# Designing a nanobody against the translation repressor RelE

Target, RelE from Phyllobacteriaceae: MSWRVEFTLRAKKDIERLSTKDQRRILEFLSGRVSAHPDPKVLAKRLTATKEEAWRFRVGDYRIIVQFWDSRLVVLVVEIGNRREVYR

Starting nanobody, numbered sequentially along its chain: QVQLQESGGGLVQAGGSLRLSCAASGRNFNIYSMGWFRQAPGKEREFVAAINWSGDSTKYVDSVKGRFTISRDNSKNTVYLEMNSLKPEDTAVYYCGAGLGDFERLGDVDNVDYWGQGTQVTVSS

Predicted structure:
């Protein structure tokens, strides 16, 4: 059983701003490990501070915020953010 | 992981039109940048056109601008090449290709991650 990965307009813009290397790293994670996993929620952390049912993956310095649409087997990517840059 | 199969090639008179299709199978077609390429006998495979994953940005080799249009339909897992005003020099095997990341990198054939099997286009004078 596999999951299809979909993106909001926000998430598409977030990816497009990244370097080619980081775009590939994130997209390979989503299309490989997440999409092929029978239960991708086990790879994610549920975000308890939101009213919407949202989950988070980590890939390198990035956090990937998603929703799982179980009935359609869709992982909807809502936004992608970088950890705060470390300043001295 | 995407498998690509082209169709729609054939024999056409100069000035004519053809529409090529590239059907993708496998997961997550919507994340790939897509391109069309061609290889004439005795020549190296060359870039023809590319389109980004959302379909809102395109790039063409100069020799086909104004004549060819690349498009995609992510709901059908398909990319298209509409070829108008065909010339004998457009005769080639046409390939579709897929890559992750910036679609402009597909201008270099070495950046293509997955290739189709090709479809022959022959333009007679």
């Amino acid at each position: 059983m596999s999951w299809r990965v979909e993106f909001t307009l926000r998430a598409k813009k977030d990816i497009e701003r990244l370097s080619t290397k980081d775009q590939r790293r994130i997209l390979e994670f989503l299309s490989g490990r997440v999409s092929a996993h029978p239960d991708p929620k086990v790879l994610a952390k549920r975000l308890t501070a939101t009213k919407e049912e949202a989950w988070r993956f980590r890939v390198g310095d990035y956090r990937i915020i998603v929703q799982f649409w179980d009935s359609r087997l869709v992982v909807l990517v809502v936004e992608i953010g970088n950890r705060r840059e470390v300043y001295r | 992981q995407v498998q690509l199969q082209e169709s729609g090639g054939g024999l056409v008179q100069a000035g004519g039109s053809l529409r090529l299709s590239c059907a993708a199978s496998g997961r997550n077609f919507n994340i790939y940048s897509m391109g069309w390429f061609r290889q004439a006998p005795g020549k190296e495979r060359e870039f023809v056109a590319a389109i980004n994953w959302s379909g809102d940005s395109t790039k063409y080799v100069d020799s086909v601008k104004g004549r060819f249009t690349i498009s995609r339909d992510n709901s059908k897992n398909t990319v298209y090449l509409e070829m108008n005003s065909l010339k004998p020099e457009d005769t080639a095997v046409y390939y579709c290709g897929a890559g992750l990341g910036d679609f402009e990198r597909l201008g270099d054939v070495d950046n293509v991650d997955y290739w189709g099997q090709g479809t022959q286009v022959t333009v007679s004078s």

All structures and outcomes here are computed predictions, untested by experiment.

## Step 1

Q: What is the impact of Trp53→Asn + Asp113→Trp on binding strength?

A: Predicted binding strength decreases sharply. In the parent sequence, meaning the best design so far, CDR2 Trp53 lies against target Phe7, Lys12, Ile15 and Glu16 and hydrogen-bonds to Glu16, while CDR3 Asp113 forms a salt bridge with target Arg24. The variant has no reliable pose, so neither substitution can be singled out. Both are dropped.

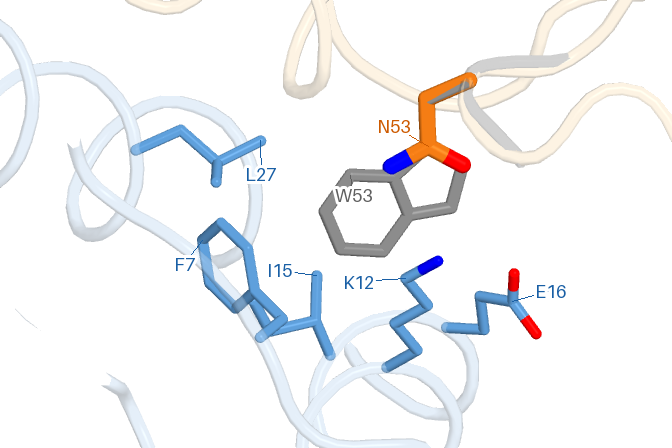
Trp53→Asn overlaid on the parent pose, with the old side chain gray, the new one orange, and target Phe7, Lys12, Ile15 and Glu16 blue. The close-ups each come from a single predicted structure, whose polar contacts are dashed; the text counts only contacts that most of the models share.

## Step 2

Q: What does Asn30→Met + Gly101→Glu do to affinity for the target?

A: It greatly reduces predicted affinity, and the parent sequence stays. CDR1 Asn30 hydrogen-bonds to the backbone of target Val5, a role methionine is ill suited to. CDR3 Gly101 only grazes target Gln23, Arg24 and Leu27. The variant's placement is uncertain, but the missing amide may contribute.

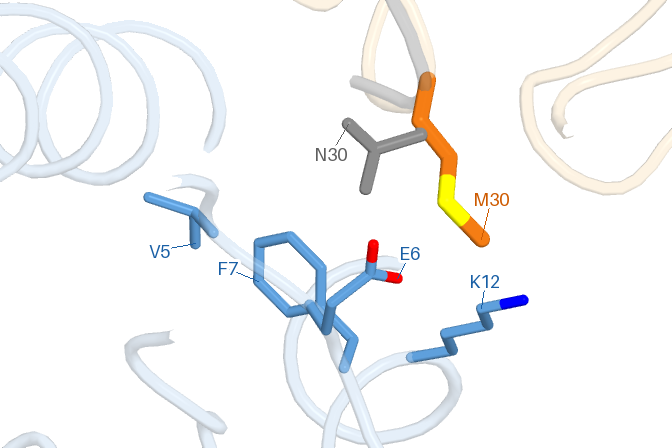
Asn30→Met overlaid on the parent pose, with target Val5, Glu6 and Phe7.

## Step 3

Q: Does Leu100→Ser + Asp102→Leu make a better or a worse binder?

A: A much worse binder is predicted, so the pair is discarded. In CDR3, Leu100 rests on target Arg24, Leu27 and Glu28, with a backbone hydrogen bond to Arg24, while Asp102 hardly reaches target Thr20 and Gln23. No dependable pose emerges. Small, polar serine may give up useful nonpolar packing.

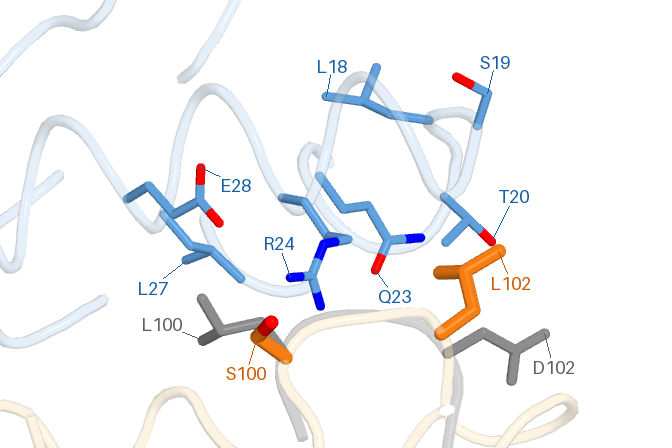
Leu100→Ser + Asp102→Leu overlaid on the parent pose, with target Thr20, Gln23, Arg24, Leu27 and Glu28.

## Step 4

Q: Is binding gained or reduced with Asp102→Glu + Arg105→Gly?

A: Predicted binding is greatly reduced, and neither substitution is kept. Glutamate lengthens CDR3 residue 102 without changing its charge. Glycine removes the Arg105 side chain at a contact with target Thr20 and may loosen the loop. With no trustworthy new pose, these modest contacts do not explain so large a fall.

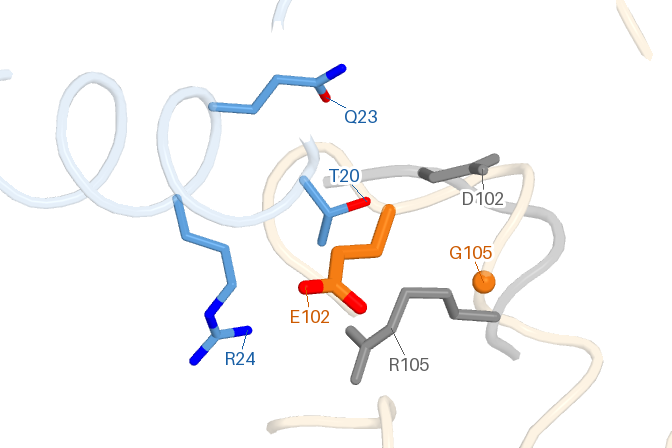
Asp102→Glu + Arg105→Gly, with target Thr20, Gln23 and Arg24.

## Step 5

Q: How does Asn52→Ser + Gly101→Tyr affect binding strength?

A: Computed binding strength decreases steeply, leaving the parent sequence in place. CDR2 Asn52 only brushes target Glu16, and binder Gly101 also makes little contact. The variant cannot be placed with confidence. Perhaps a tyrosine ring crowds the target helix, or CDR3 needs a backbone shape that glycine adopts easily.

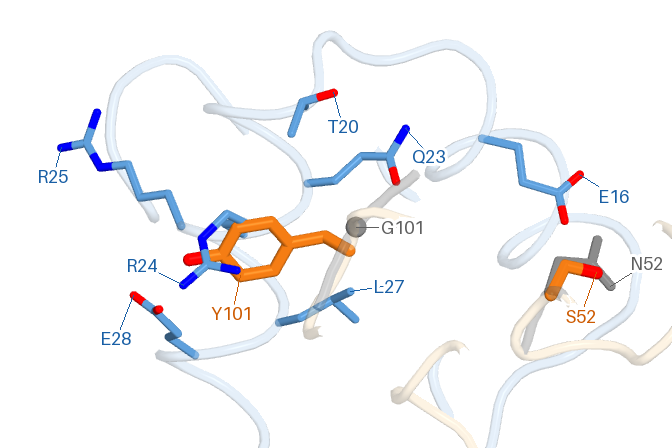
Asn52→Ser + Gly101→Tyr overlaid on the parent pose, with target Glu16, Gln23, Arg24 and Leu27.

## Step 6

Q: What does Asn28→Ser + Ile31→Val do to affinity?

A: It reduces modelled affinity severely, and the pair is dropped. In CDR1, Asn28 lies against target Val5 and hydrogen-bonds to its backbone and to target Ser35. Binder Ile31 sits on target Phe7, Leu27 and Ser31. The new pose is unresolved, but both replacements are smaller and may fall short of these partners despite similar chemistry.

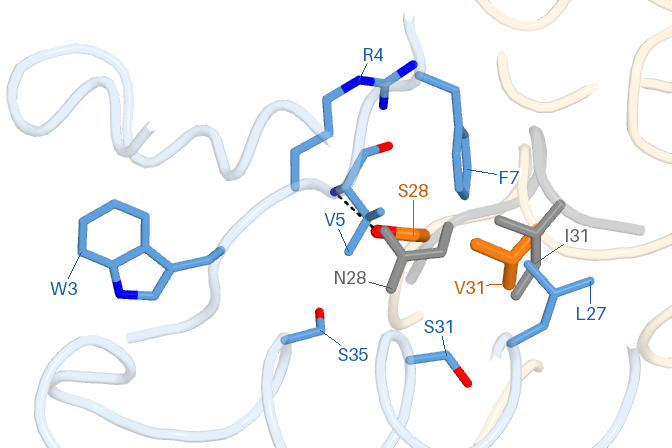
Asn28→Ser + Ile31→Val, with target Val5, Phe7, Leu27, Ser31 and Ser35.

## Step 7

Q: Is the binder better or worse with Asn28→Gly + Asp113→Asn?

A: It is predicted to be far worse, so the parent sequence stands. Glycine has no side chain to link target Val5 and Ser35, and neutral asparagine cannot form a salt bridge with target Arg24. Without a reliable pose, the two effects remain tangled, though losing binder Asn28 is shared with step 6.

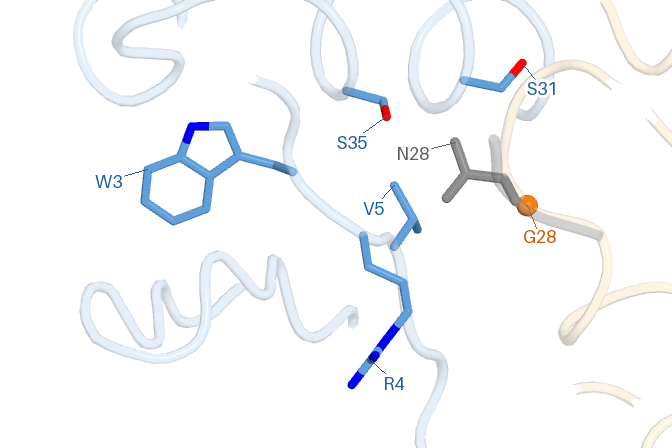
Asn28→Gly, with target Val5, Ser31 and Ser35.

## Step 8

Q: Is binding gained or reduced with Leu100→Pro + Asp113→Thr?

A: Predicted binding is gained, and this variant becomes the parent sequence. The pose shifts: where Leu100 met target Arg24, Leu27 and Glu28, Pro100 meets Thr20 and Gln23. Binder Thr113 hydrogen-bonds to target Arg24 in place of the salt bridge, so a negative charge here is not essential.

In CDR1, Arg27 gains contact with target Ser35, Ile31 with target Val5, and Tyr32 with target Leu27. Binder Trp53 loses its hydrogen bond to target Glu16. Proline may hold CDR3 in a suitable shape, but the credit belongs to the pair.

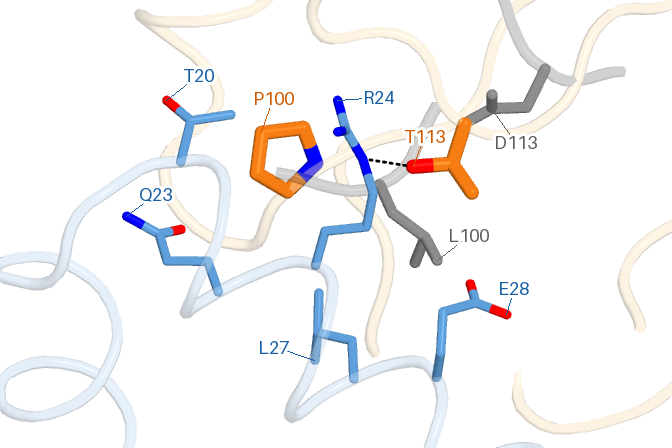
Leu100→Pro + Asp113→Thr, with target Thr20, Gln23, Arg24, Leu27 and Glu28.

## Step 9

Q: What is the impact of Tyr32→Pro + Tyr114→Glu on binding strength?

A: Expected binding strength decreases greatly, and both substitutions are rejected. CDR1 Tyr32 lies on target Leu27 and Ser31, and both it and CDR3 Tyr114 hydrogen-bond to target Glu28. The variant finds no convincing pose. Both aromatic rings are gone, and the new glutamate could repel target Glu28.

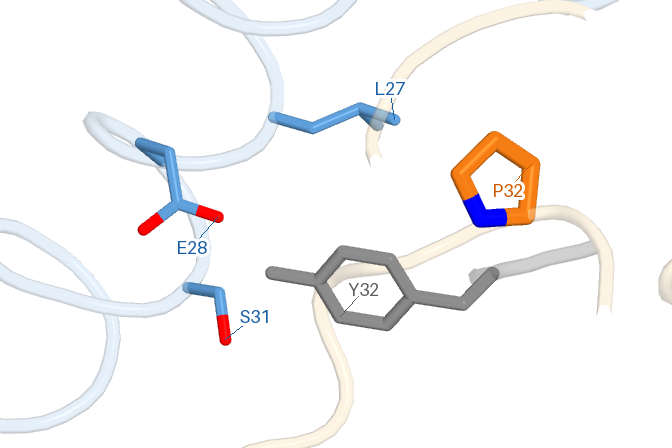
Tyr32→Pro overlaid on the parent pose, with target Leu27, Glu28 and Ser31.

## Step 10

Q: What happens to affinity with Arg27→Tyr + Tyr114→Leu?

A: Predicted affinity falls sharply, so the parent sequence is retained. CDR1 Arg27 rests against target Ser2, Ser35 and Ala36, where a rigid ring may fit less well than a flexible chain. Binder Leu114 lacks a hydroxyl to offer target Glu28. Either could matter, as the new placement is uncertain.

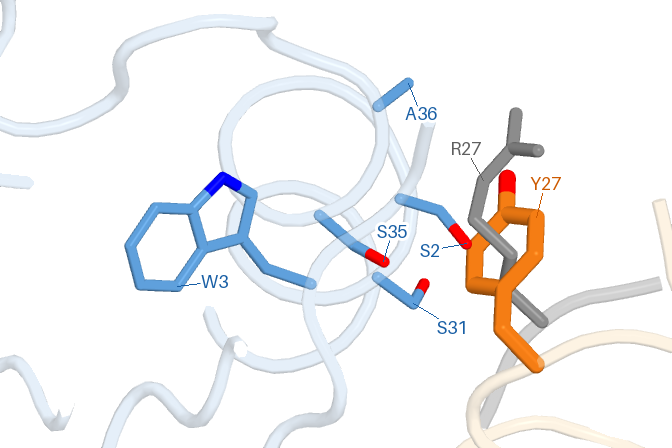
Arg27→Tyr, with target Ser2, Ser35 and Ala36.

## Step 11

Q: Does Asn28→Tyr + Asn111→Gln make a better or a worse binder?

A: A far worse one, by prediction, and it is set aside. Binder Asn28 fits against target Val5 and Ser31 while hydrogen-bonding to the Val5 backbone and Ser35. CDR3 Asn111 touches target Thr20, and its backbone hydrogen-bonds to target Arg24. No clear pose results. Smaller and larger replacements for Asn28 have now accompanied losses, suggesting that its short amide matters.

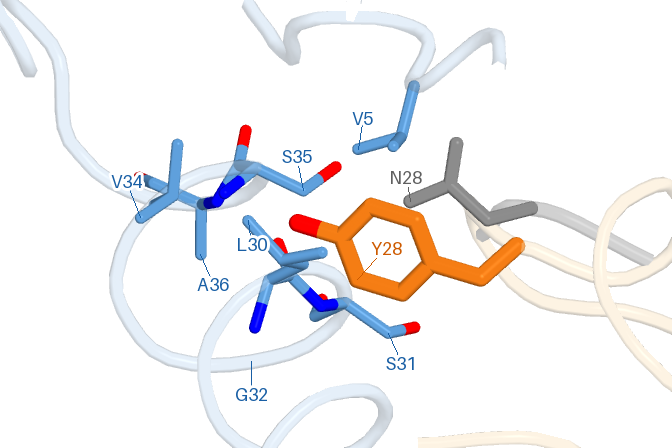
Asn28→Tyr overlaid on the parent pose, with target Val5, Ser31 and Ser35.

## Step 12

Q: Is binding gained or reduced with Asn30→Met + Gly101→Ala?

A: Modelled binding is much reduced, and the parent sequence stays. Methionine again removes the binder amide that bonds to the target Val5 backbone. Binder Gly101 now makes a backbone hydrogen bond to target Gln23, which even an added methyl might disturb. The variant's pose is too uncertain to test either idea.

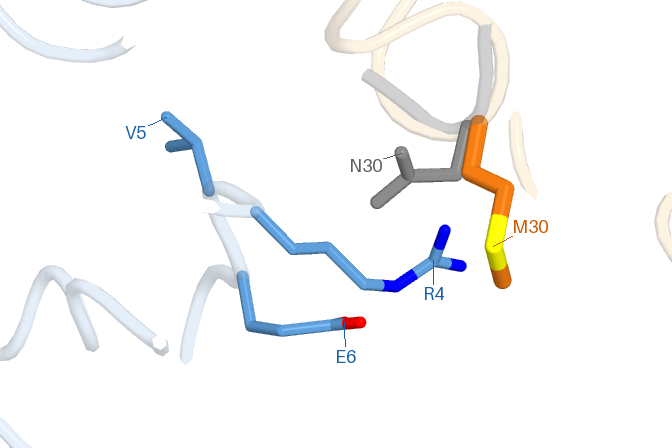
Asn30→Met overlaid on the parent pose, with target Arg4, Val5 and Glu6.

## Step 13

Q: How does Arg27→Trp + Asn30→Leu affect binding strength?

A: Predicted binding strength decreases heavily, so neither substitution is carried forward. Two polar CDR1 side chains become hydrophobic, and no reliable pose is found. Tryptophan may be too bulky beside target Ser2, Ser35 and Ala36, while leucine's side chain cannot hydrogen-bond to the target Val5 backbone.

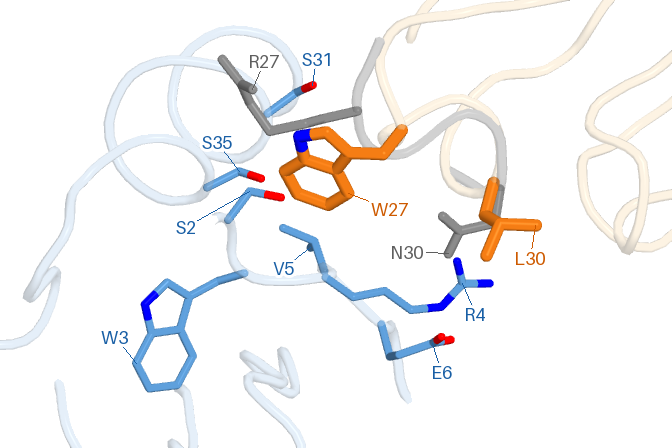
Arg27→Trp + Asn30→Leu, with target Ser2, Arg4, Val5 and Ser35.

## Step 14

Q: What does Pro100→Leu + Val112→Asn do to affinity?

A: It reduces computed affinity, and the parent sequence is kept. The pose shifts, and binder residue 100 trades target Thr20 and Gln23 for Leu27 and Glu28. CDR3 Val112 only skims target Arg24, and Asn112 has no steady partner.

Binder Arg27 and Asn111 gain hydrogen bonds to target Ser2 and Arg24, respectively. However, Arg27 loses its packing against target Ser35 and Ala36, binder Ile31 leaves target Val5, and binder Asp56 approaches the like-charged target Glu16. These costs may outweigh the new bonds.

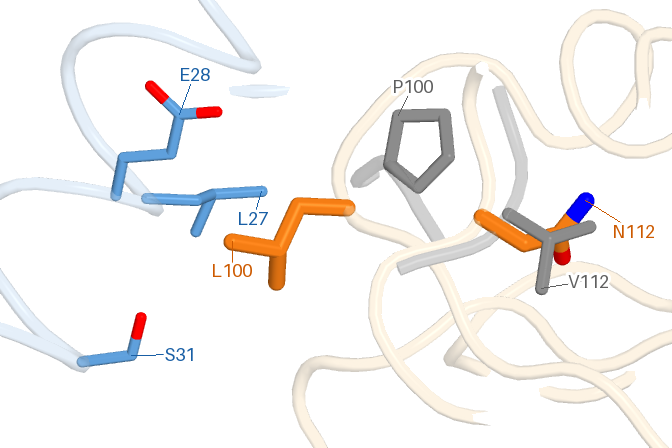
Pro100→Leu + Val112→Asn, with the parent binder overlaid on the new pose beside target Leu27, Glu28 and Ser31.

## Step 15

Q: Is the binder better or worse with Arg27→Met + Val112→Trp?

A: It is expected to be much worse, and the pair is dropped. Methionine stays flexible but removes the binder's charged group near target Ser2, Ser35 and Ala36. Tryptophan adds bulk to CDR3 near target Arg24. The pose is unresolved, and although each Arg27 replacement accompanies a loss, none is tested alone.

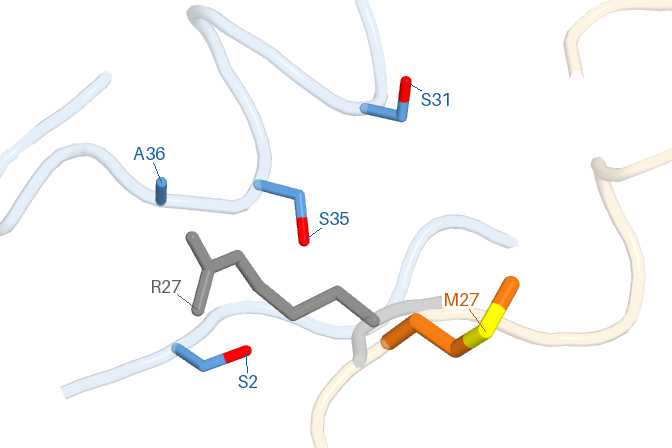
Arg27→Met, with target Ser2, Ser31, Ser35 and Ala36.

## Step 16

Q: Is binding gained or reduced with Asn30→Gln + Trp53→Pro?

A: Predicted binding is gained, and both substitutions enter the parent sequence. Binder Gln30 keeps the hydrogen bond to the target Val5 backbone and adds packing against target Arg4. Unlike methionine and leucine, it retains an amide, which may be why it is tolerated. Binder Pro53 makes no steady contact, giving up the tryptophan's packing against target Phe7, Lys12 and Ile15, so that ring is dispensable here.

As the pose shifts, framework Gln1 meets target Glu28. Binder Arg27 exchanges packing for a hydrogen bond at target Ser2 and gains contact with Ser31, while binder Ile31 leaves target Val5 and Leu27. These mixed changes do not show which substitution drives the gain.

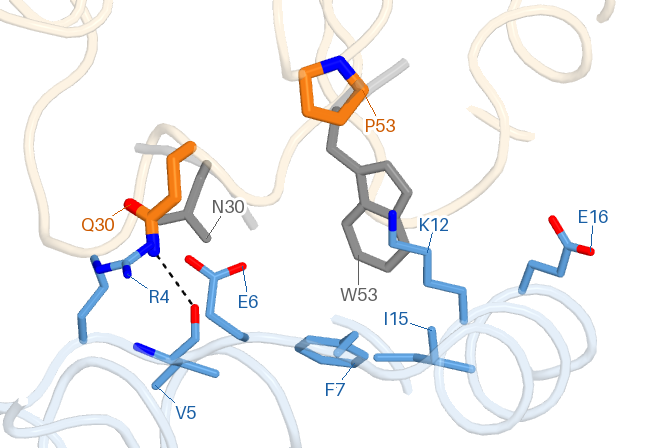
Asn30→Gln + Trp53→Pro, with target Arg4, Val5, Phe7, Lys12 and Ile15.

## What RelE wants from a binder

The best design carries Asn30→Gln + Trp53→Pro + Leu100→Pro + Asp113→Thr: QVQLQESGGGLVQAGGSLRLSCAASGRNFQIYSMGWFRQAPGKEREFVAAINPSGDSTKYVDSVKGRFTISRDNSKNTVYLEMNSLKPEDTAVYYCGAGPGDFERLGDVDNVTYWGQGTQVTVSS

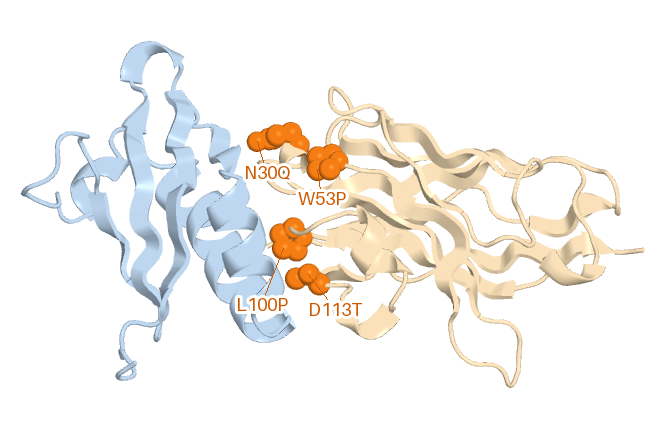
The final complex, with the target pale blue, the binder pale orange, and side chains that differ from the start as orange spheres.

This design is predicted to bind far better than the start, with moderate confidence in its interface. Because substitutions come in pairs, preferences at single positions are inferences.

In CDR1, the predictions favor amides at positions 28 and 30, both bonding to the target Val5 backbone, with Asn28 also bonding to target Ser31 and Ser35. They favor long, polar Arg27 beside target Ser2, hydrophobic Ile31 on target Phe7, and aromatic Tyr32 on target Leu27.

In CDR3, they favor compact Pro100 against target Ile15, Gln23 and Leu27, followed by glycine at 101. Hydroxyl-bearing Thr113 and Tyr114 lie against target Arg24 and hydrogen-bond to target Gln23 and Glu28, respectively. Target Glu16 takes a salt bridge from binder Arg105 and a hydrogen bond from the binder's Asp102 backbone.

The predictions do not require a large ring at binder position 53 or an acid at 113. They argue against hydrophobic replacements at 27 and 30, replacing Asn28, enlarging Gly101, and removing the tyrosines at 32 and 114.